The target is Secreted protein, possibly a single domain of it.

Target sequence: MIRPLALVALALPLLAAKSDPFAGLVAQPPVDCISLSNNDGPSVIDGQTILYRRGAGRVWRTGPVGACPSLAPLTTLVVEVYGGQLCRNDRFRVITPGMSIPSAYCRFDRFTPYVKAAK

Starting binder: GDDDDDDGHRIVVDVNLLVPDEDDGKDKPVIIRFEAPPKAIDSDDDDSLTPKIAAGKVSKKAIKKYKKRVKKALRQ

Folding the sequences together gives this model.
């Protein structure tokens, strides 16, 4: 069976108006937990995608299980963390700019690491 | 220990902002991180939230402003 599809480069055209946050990085198998001690905090890309970055060379991509109304760029994330780790199914809420009441709870899905390609 | 062996449960709040850079006036992303144990959220103590800067730079005045806003929001 032939699998001619190159990987990530094919996804770039679908987001033509934005720079690619995964440029130069290769997806790894998803993991259940990440450590929060060494990341730069989350960036919300859209209502289904949250990135946790560590420097220029590591990104974890996650998102909510199911729908998470109010999740949007520039929201404040309120996250419940255990033992310094953020894990699949941990709860979070969001606060929209200009509002003071957090959303209903959402839960994180698994985390897909993206790392620099080996030379 | 006995009773409530705490599982290290913390509330971590990441405030995402765009702040004009004083050098070029362009908006730059800034993340202010606050951490607290869950019971501290209900305290009137101003030091109940521990600020940490996750990315970018931000003034102490801004940290104090957002600390109050976050605490108010969490007590809702």
């Amino acid at each position: 069976m032939i699998r001619p599809l190159a990987l990530v480069a094919l996804a770039l055209p679908l987001l033509a108006a934005k720079s690619d946050p995964f440029a130069g990085l290769v997806a790894q198998p998803p993991v259940d937990c990440i450590s929060l001690s060494n990341n730069d905090g989350p960036s919300v890309i859209d209502g289904q995608t949250i990135l946790y970055r560590r420097g220029a060379g590591r990104v974890w991509r996650t998102g909510p299980v199911g729908a998470c109304p109010s999740l949007a760029p520039l929201t404040t994330l309120v996250v419940e963390v255990y033992g310094g780790q953020l894990c699949r199914n941990d709860r979070f809420r969001v606060i929209t700019p200009g509002m003071s009441i957090p959303s209903a709870y959402c839960r994180f899905d698994r985390f897909t690491p993206y790392v620099k390609a080996a030379k | 220990g006995d009773d409530d062996d705490d599982d290290g449960h913390r509330i971590v709040v990441d405030v995402n902002l765009l702040v004009p850079d004083e050098d070029d006036g362009k908006d730059k992303p800034v993340i202010i991180r606050f951490e607290a144990p869950p019971k501290a959220i209900d305290s009137d103590d101003d030091d109940s939230l521990t600020p940490k800067i996750a990315a970018g730079k931000v003034s102490k005045k801004a940290i104090k402003k957002y600390k109050k806003r976050v605490k108010k929001a969490l007590r809702q």

All structures and outcomes below came from computation, and none was measured experimentally.

## Design 1

The binder substitutions D14->F/A55->N were predicted to impair binding severely. In strand 1, F14 kept the aspartate's contact with target P42 and backbone hydrogen bond to L77, and also reached L36, G41 and V79. In strand 3, N55 lost alanine's light touch on target D40. These contacts did not explain so large a drop.

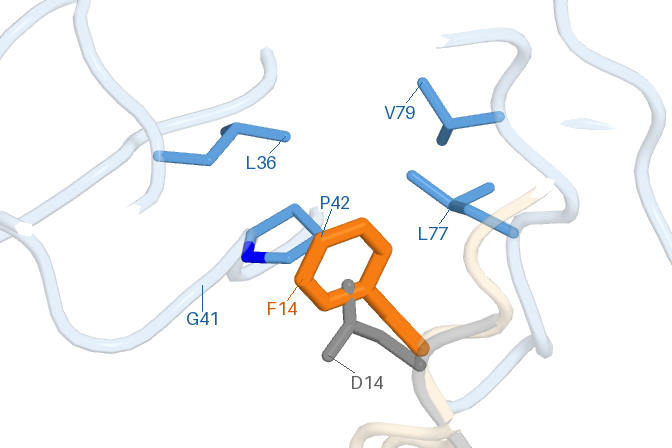
D14->F beside target L36, G41, P42, L77 and V79, with the old side chain gray, the new one orange and target residues blue. Each close-up shows one of several predicted models, with close polar atoms joined by dashes; a bond that most other predictions lack is treated as absent in the text.

## Design 2

V15->S/Q76->M ranked far lower than the starting binder, and the variant could not be placed reliably. Previously, V15 had grazed target T76, and the terminal Q76 had grazed target S100, I101 and P102. Serine favors strands less than valine and may have loosened strand 1, though its effect was not isolated.

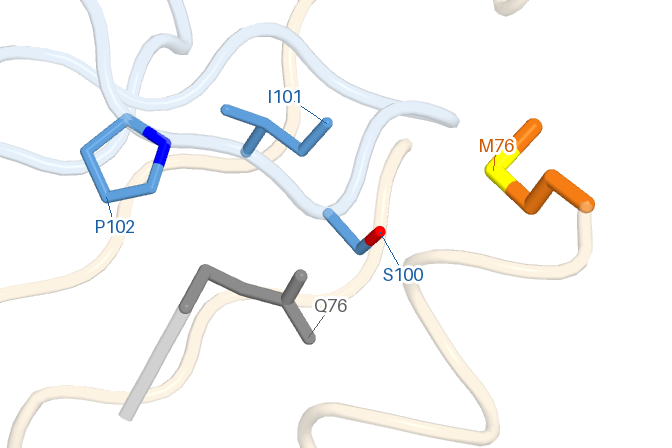
Q76->M overlaid on the earlier pose, near target S100, I101 and P102.

## Design 3

A54->L/V58->A was predicted to improve binding and was carried forward. In strand 3, L54 brushed target N39 as well as D40 and G41, which alanine had already reached. Loop position 58 stayed off the interface, while binder Q76 gained packing against target I101. Neither substitution could be credited alone.

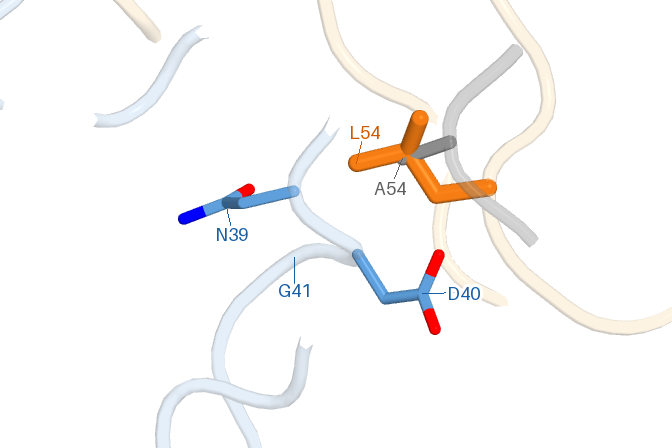
A54->L next to target N39, D40 and G41.

## Design 4

D14->F/P29->K was predicted to be tolerated, ranking about level with the best design so far, and was not kept. F14 added packing against target G41, L77 and V79, and K29 in strand 2 just reached target S43. Other contacts shifted toward target N38 and N39. Phenylalanine at 14 therefore seemed acceptable in some contexts.

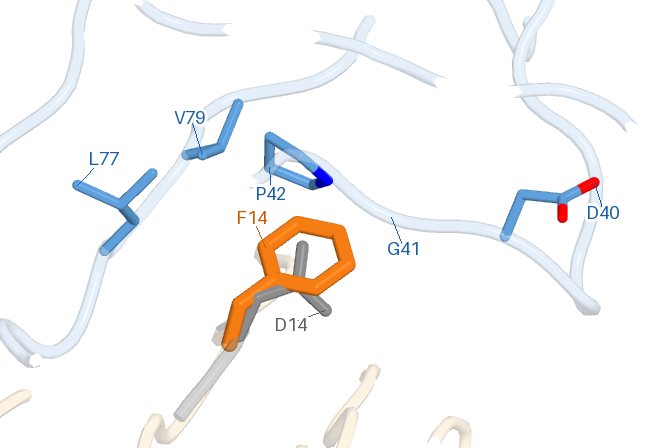
D14->F among target D40, G41, P42, L77 and V79.

## Design 5

With P37->N/Y66->Q, the binder ranked higher and became the best design so far. Neither loop position 37 nor position 66 in helix 2 contacted the target steadily, before or after. However, binder R69 gained hydrogen bonds to target T76 and the T96 backbone, and binder D7 packed against target Y82. The benefit may have come indirectly, through the seating of helix 2.

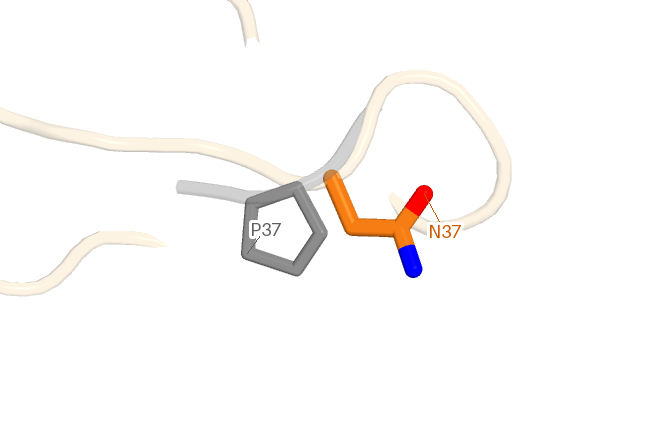
P37->N, with no target residue close enough to draw.

## Design 6

L54->A/A73->I was predicted to be damaging. A54 still lay against target D40, but position 73 in helix 2 exchanged target S100 and P102 for I95. Binder R69 lost its bond to the target T96 backbone, suggesting that the branched isoleucine displaced the helix.

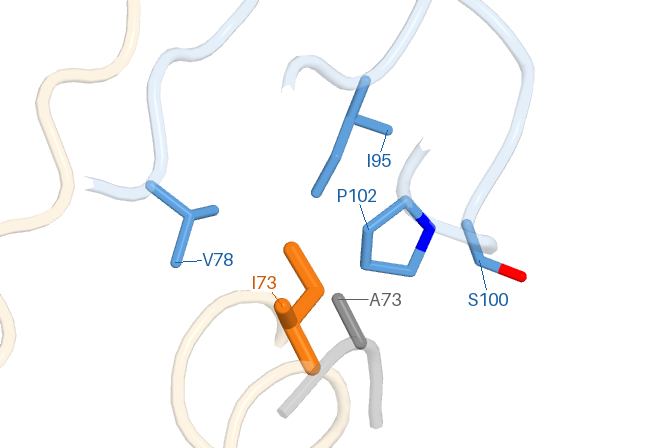
A73->I with target V78, I95, S100 and P102.

## Design 7

A large loss in binding was predicted for H9->R/R69->A. In strand 1, R9 still rested against target Y82 but lacked histidine's hydrogen bonds to E80 and Y82. A69 gave up arginine's bonds to target T76 and the backbones of T96 and M99. Losing polar anchors in separate regions probably explained the drop.

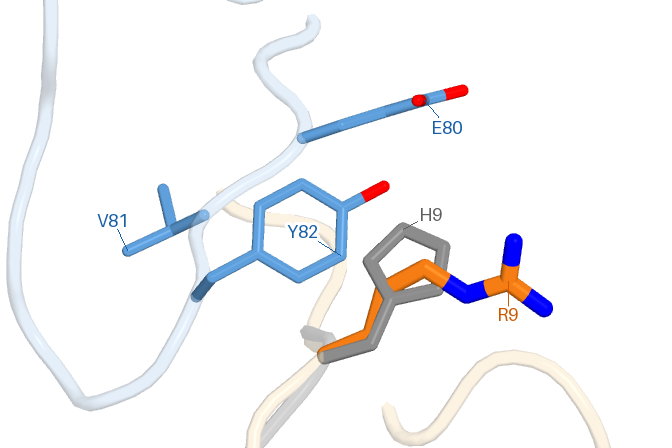
H9->R beside target E80, V81 and Y82.

## Design 8

I31->L/L54->P ranked lower than the best design so far. In strand 2, L31 retained contact with target G41 and added P42, whereas P54 lost leucine's packing against target D40. Proline lacks a backbone amide hydrogen and may also have disturbed strand 3.

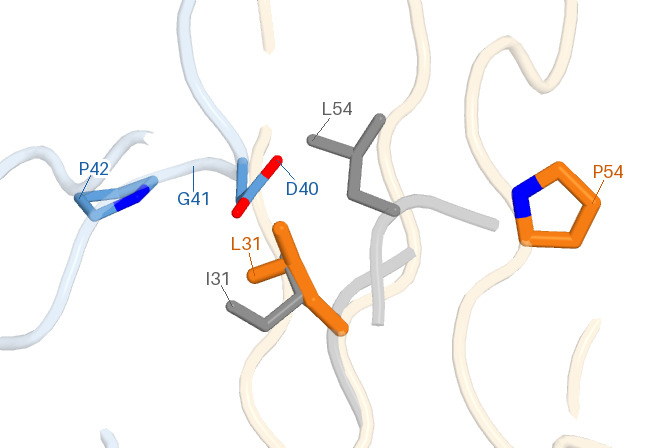
I31->L/L54->P near target D40, G41 and P42.

## Design 9

I11->Y/A73->Y was predicted to be highly damaging. Y11 in strand 1 packed against target E80, where isoleucine had only skimmed V78 and V79. Y73 left target S100 and P102 for I95, and binder R69 lost its hydrogen bonds to the target. As in design 6, a bulkier residue at 73 seemed to unseat helix 2.

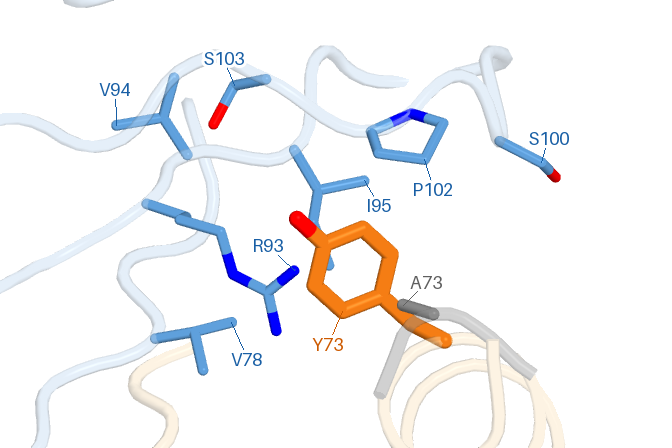
A73->Y amid target residues including V78, I95, S100 and P102.

## Design 10

The pair L74->F/Q76->Y was predicted to impair binding. Binder F74 in helix 2 touched target V78 only lightly, as leucine had. Y76 added target I101 to the existing P102 contact, and binder I11 regained packing against target E80. The added contacts left the lower rank unexplained.

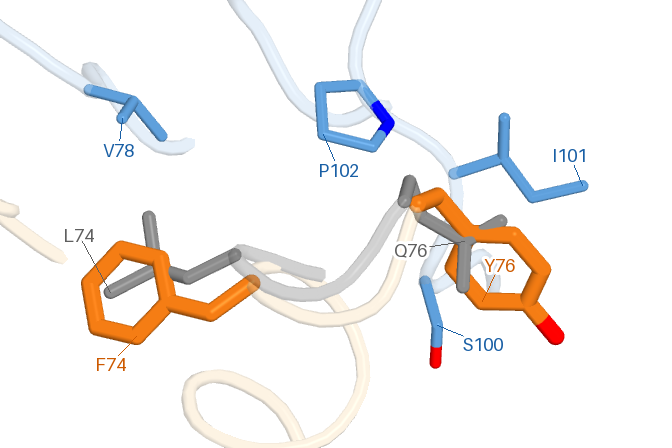
Binder L74->F/Q76->Y with target V78, S100, I101 and P102.

## Design 11

I11->W/V15->A ranked far lower, with no dependable model of the complex. Both original strand 1 residues had made only glancing contacts, I11 with target V78 and V79, and V15 with target T76. Their branched side chains may have mattered more for holding the strand in shape.

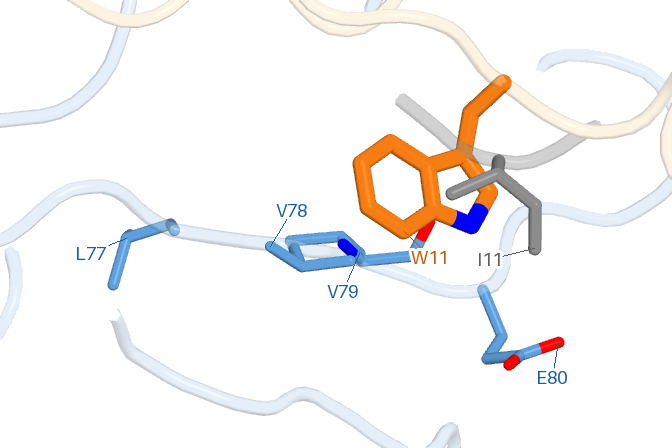
I11->W superimposed on the earlier pose, alongside target L77, V78, V79 and E80.

## Design 12

For V13->E/R69->H, binding was predicted to be greatly impaired, and the binder's placement was uncertain. V13 in strand 1 had packed against target V78, a nonpolar neighbor likely to suit glutamate poorly. Histidine was probably too short to reproduce arginine's bonds to target T76, T96 and M99.

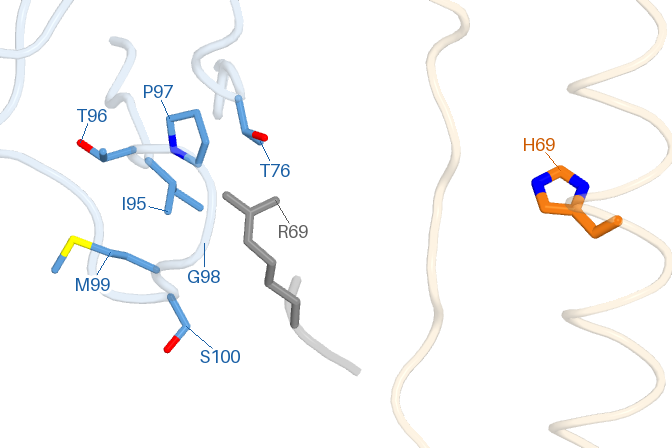
R69->H laid over the earlier pose, near target T76 and I95 through S100.

## Design 13

L54->A/R69->W ranked lower. A54 only brushed target D40 and G41, where leucine had packed against D40. W69 lay against target T76, I95, M99 and S100 and kept the M99 backbone bond, but lost those to T76 and T96. Aromatic packing apparently did not make up for the combined losses.

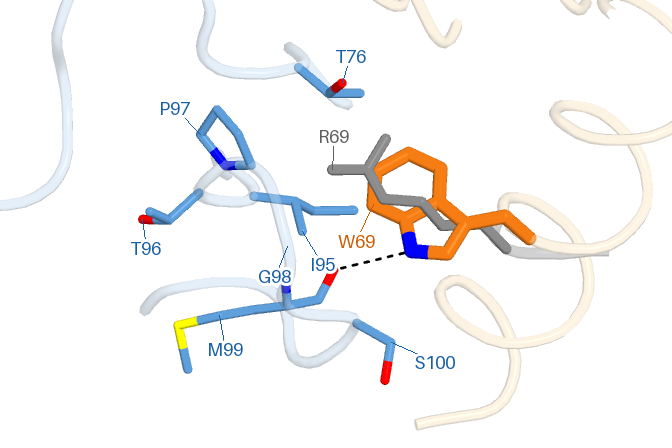
R69->W beside target T76 and I95 through S100.

## Design 14

N16->L/Q76->W was predicted to be damaging. In strand 1, leucine could not supply asparagine's hydrogen bond to the target T75 backbone, and it scarcely met target L74. Binder D14 also lost its backbone bond to target L77, and binder L18 its packing against target L74, suggesting a loosened strand. W76 added target I101 to its P102 contact.

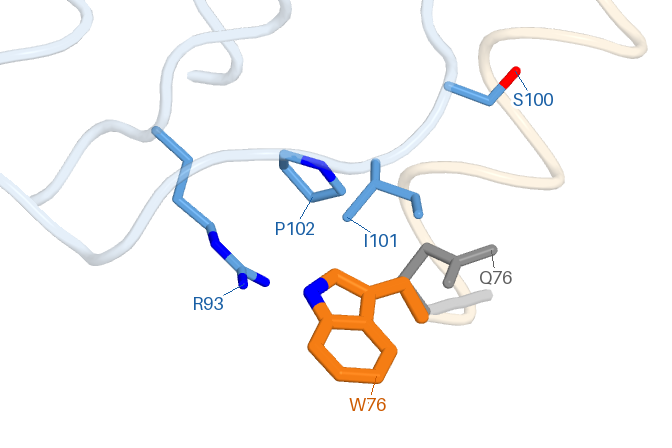
Q76->W with target R93, S100, I101 and P102.

## Design 15

The binder carrying H9->N/L18->Y ranked lower. Y18 in strand 1 packed against target L74, as leucine had. N9 stayed against target Y82 but lost the hydrogen bonds to E80 and Y82, so polarity alone seemed insufficient to replace histidine.

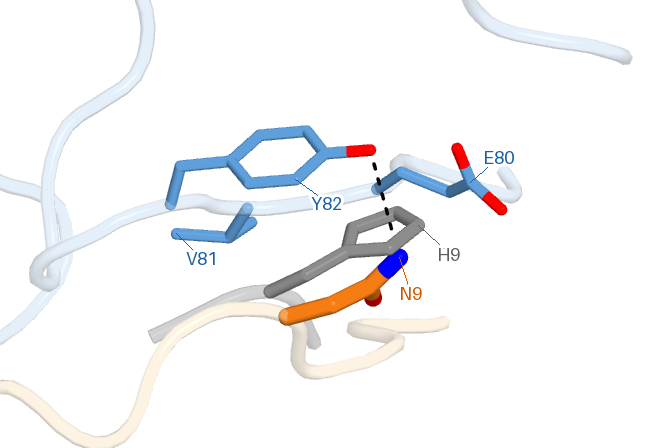
H9->N next to target E80, V81 and Y82.

## Design 16

R10->E/D14->G was predicted to impair binding sharply. These strand 1 positions kept their backbone bonds to target V81 and L77, respectively, but G14 no longer packed against target P42. Binder H9 lost its bond to target E80, and binder R33 its bond to target N39, although other contacts formed. Glycine's flexibility or the charge reversal could have contributed.

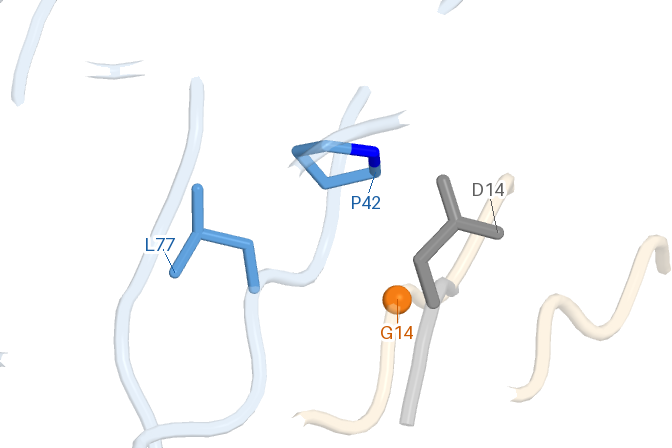
D14->G near target P42 and L77.

## Design 17

H9->L/R69->Q ranked lower than the best design so far. L9 packed against target E80 and Y82 without histidine's hydrogen bonds, and Q69 made no lasting contact where arginine had bonded to target T76, T96 and M99. As in design 7, the missing polar contacts offered a likely explanation.

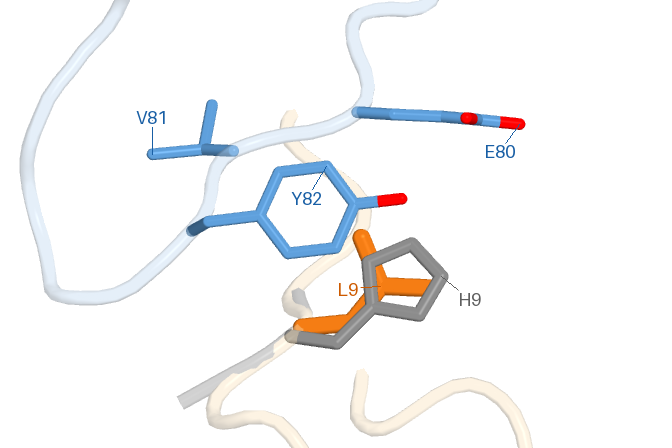
H9->L alongside target E80, V81 and Y82.

## Design 18

D4->V/D46->L was predicted to be advantageous, and both substitutions were kept. Neither loop position had a steady target contact before or after. Binder I11 gained packing against target E80, but that had also happened in lower-ranked designs, so the contacts did not account for the improvement.

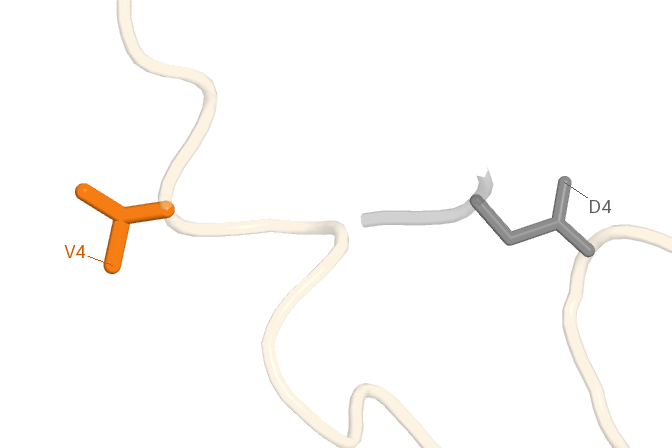
D4->V, with the old binder overlaid on the new pose and no target residue near enough to draw.

## Overall result

Design 18 was the best overall and ranked far higher than the start, with a confidently predicted interface. It carried D4->V/P37->N/D46->L/A54->L/V58->A/Y66->Q.

Final binder: GDDVDDDGHRIVVDVNLLVPDEDDGKDKPVIIRFEANPKAIDSDDLDSLTPKILAGKASKKAIKKQKKRVKKALRQ

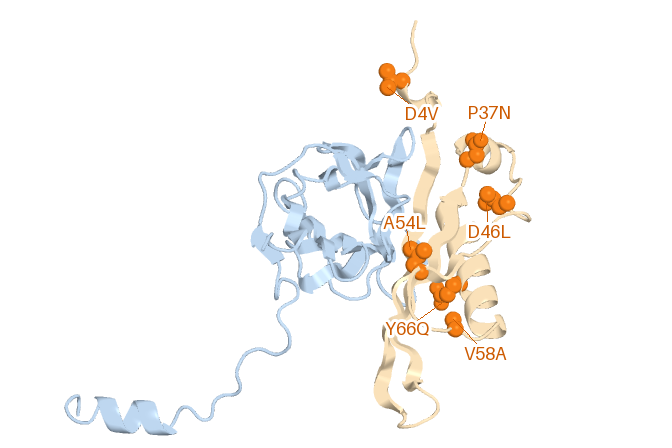
The whole final complex, with the target pale blue, the binder pale orange and side chains that differ from the start as orange spheres.

## What the predictions favored

The predictions favored a binder whose strand 1 paired with the target backbone, through binder R10, V12 and D14 opposite target V81, V79 and L77. Along that strand, they favored histidine at 9 for hydrogen bonds to target E80 and Y82, asparagine at 16 for the target T75 backbone, and nonpolar side chains at 12, 13 and 18 against target V81, V78 and L74. Binder I31 and L54 packed against target G41 and D40, while binder R33 bonded to target L36 and N39. In helix 2, the preferred residues were a long hydrogen bond donor, R69, reaching target T76, T96 and M99, and a small A73 against target P102.

Changes to avoid included replacing binder H9, N16 or R69, enlarging A73, putting proline at 54, and removing the branched residues at 11, 13 and 15. Because substitutions came in pairs, these preferences remained inferences. Larger aromatic side chains often added contacts without raising the rank, whereas the predicted gains came from designs that preserved strand 1 and changed residues at the edge of the interface or outside it.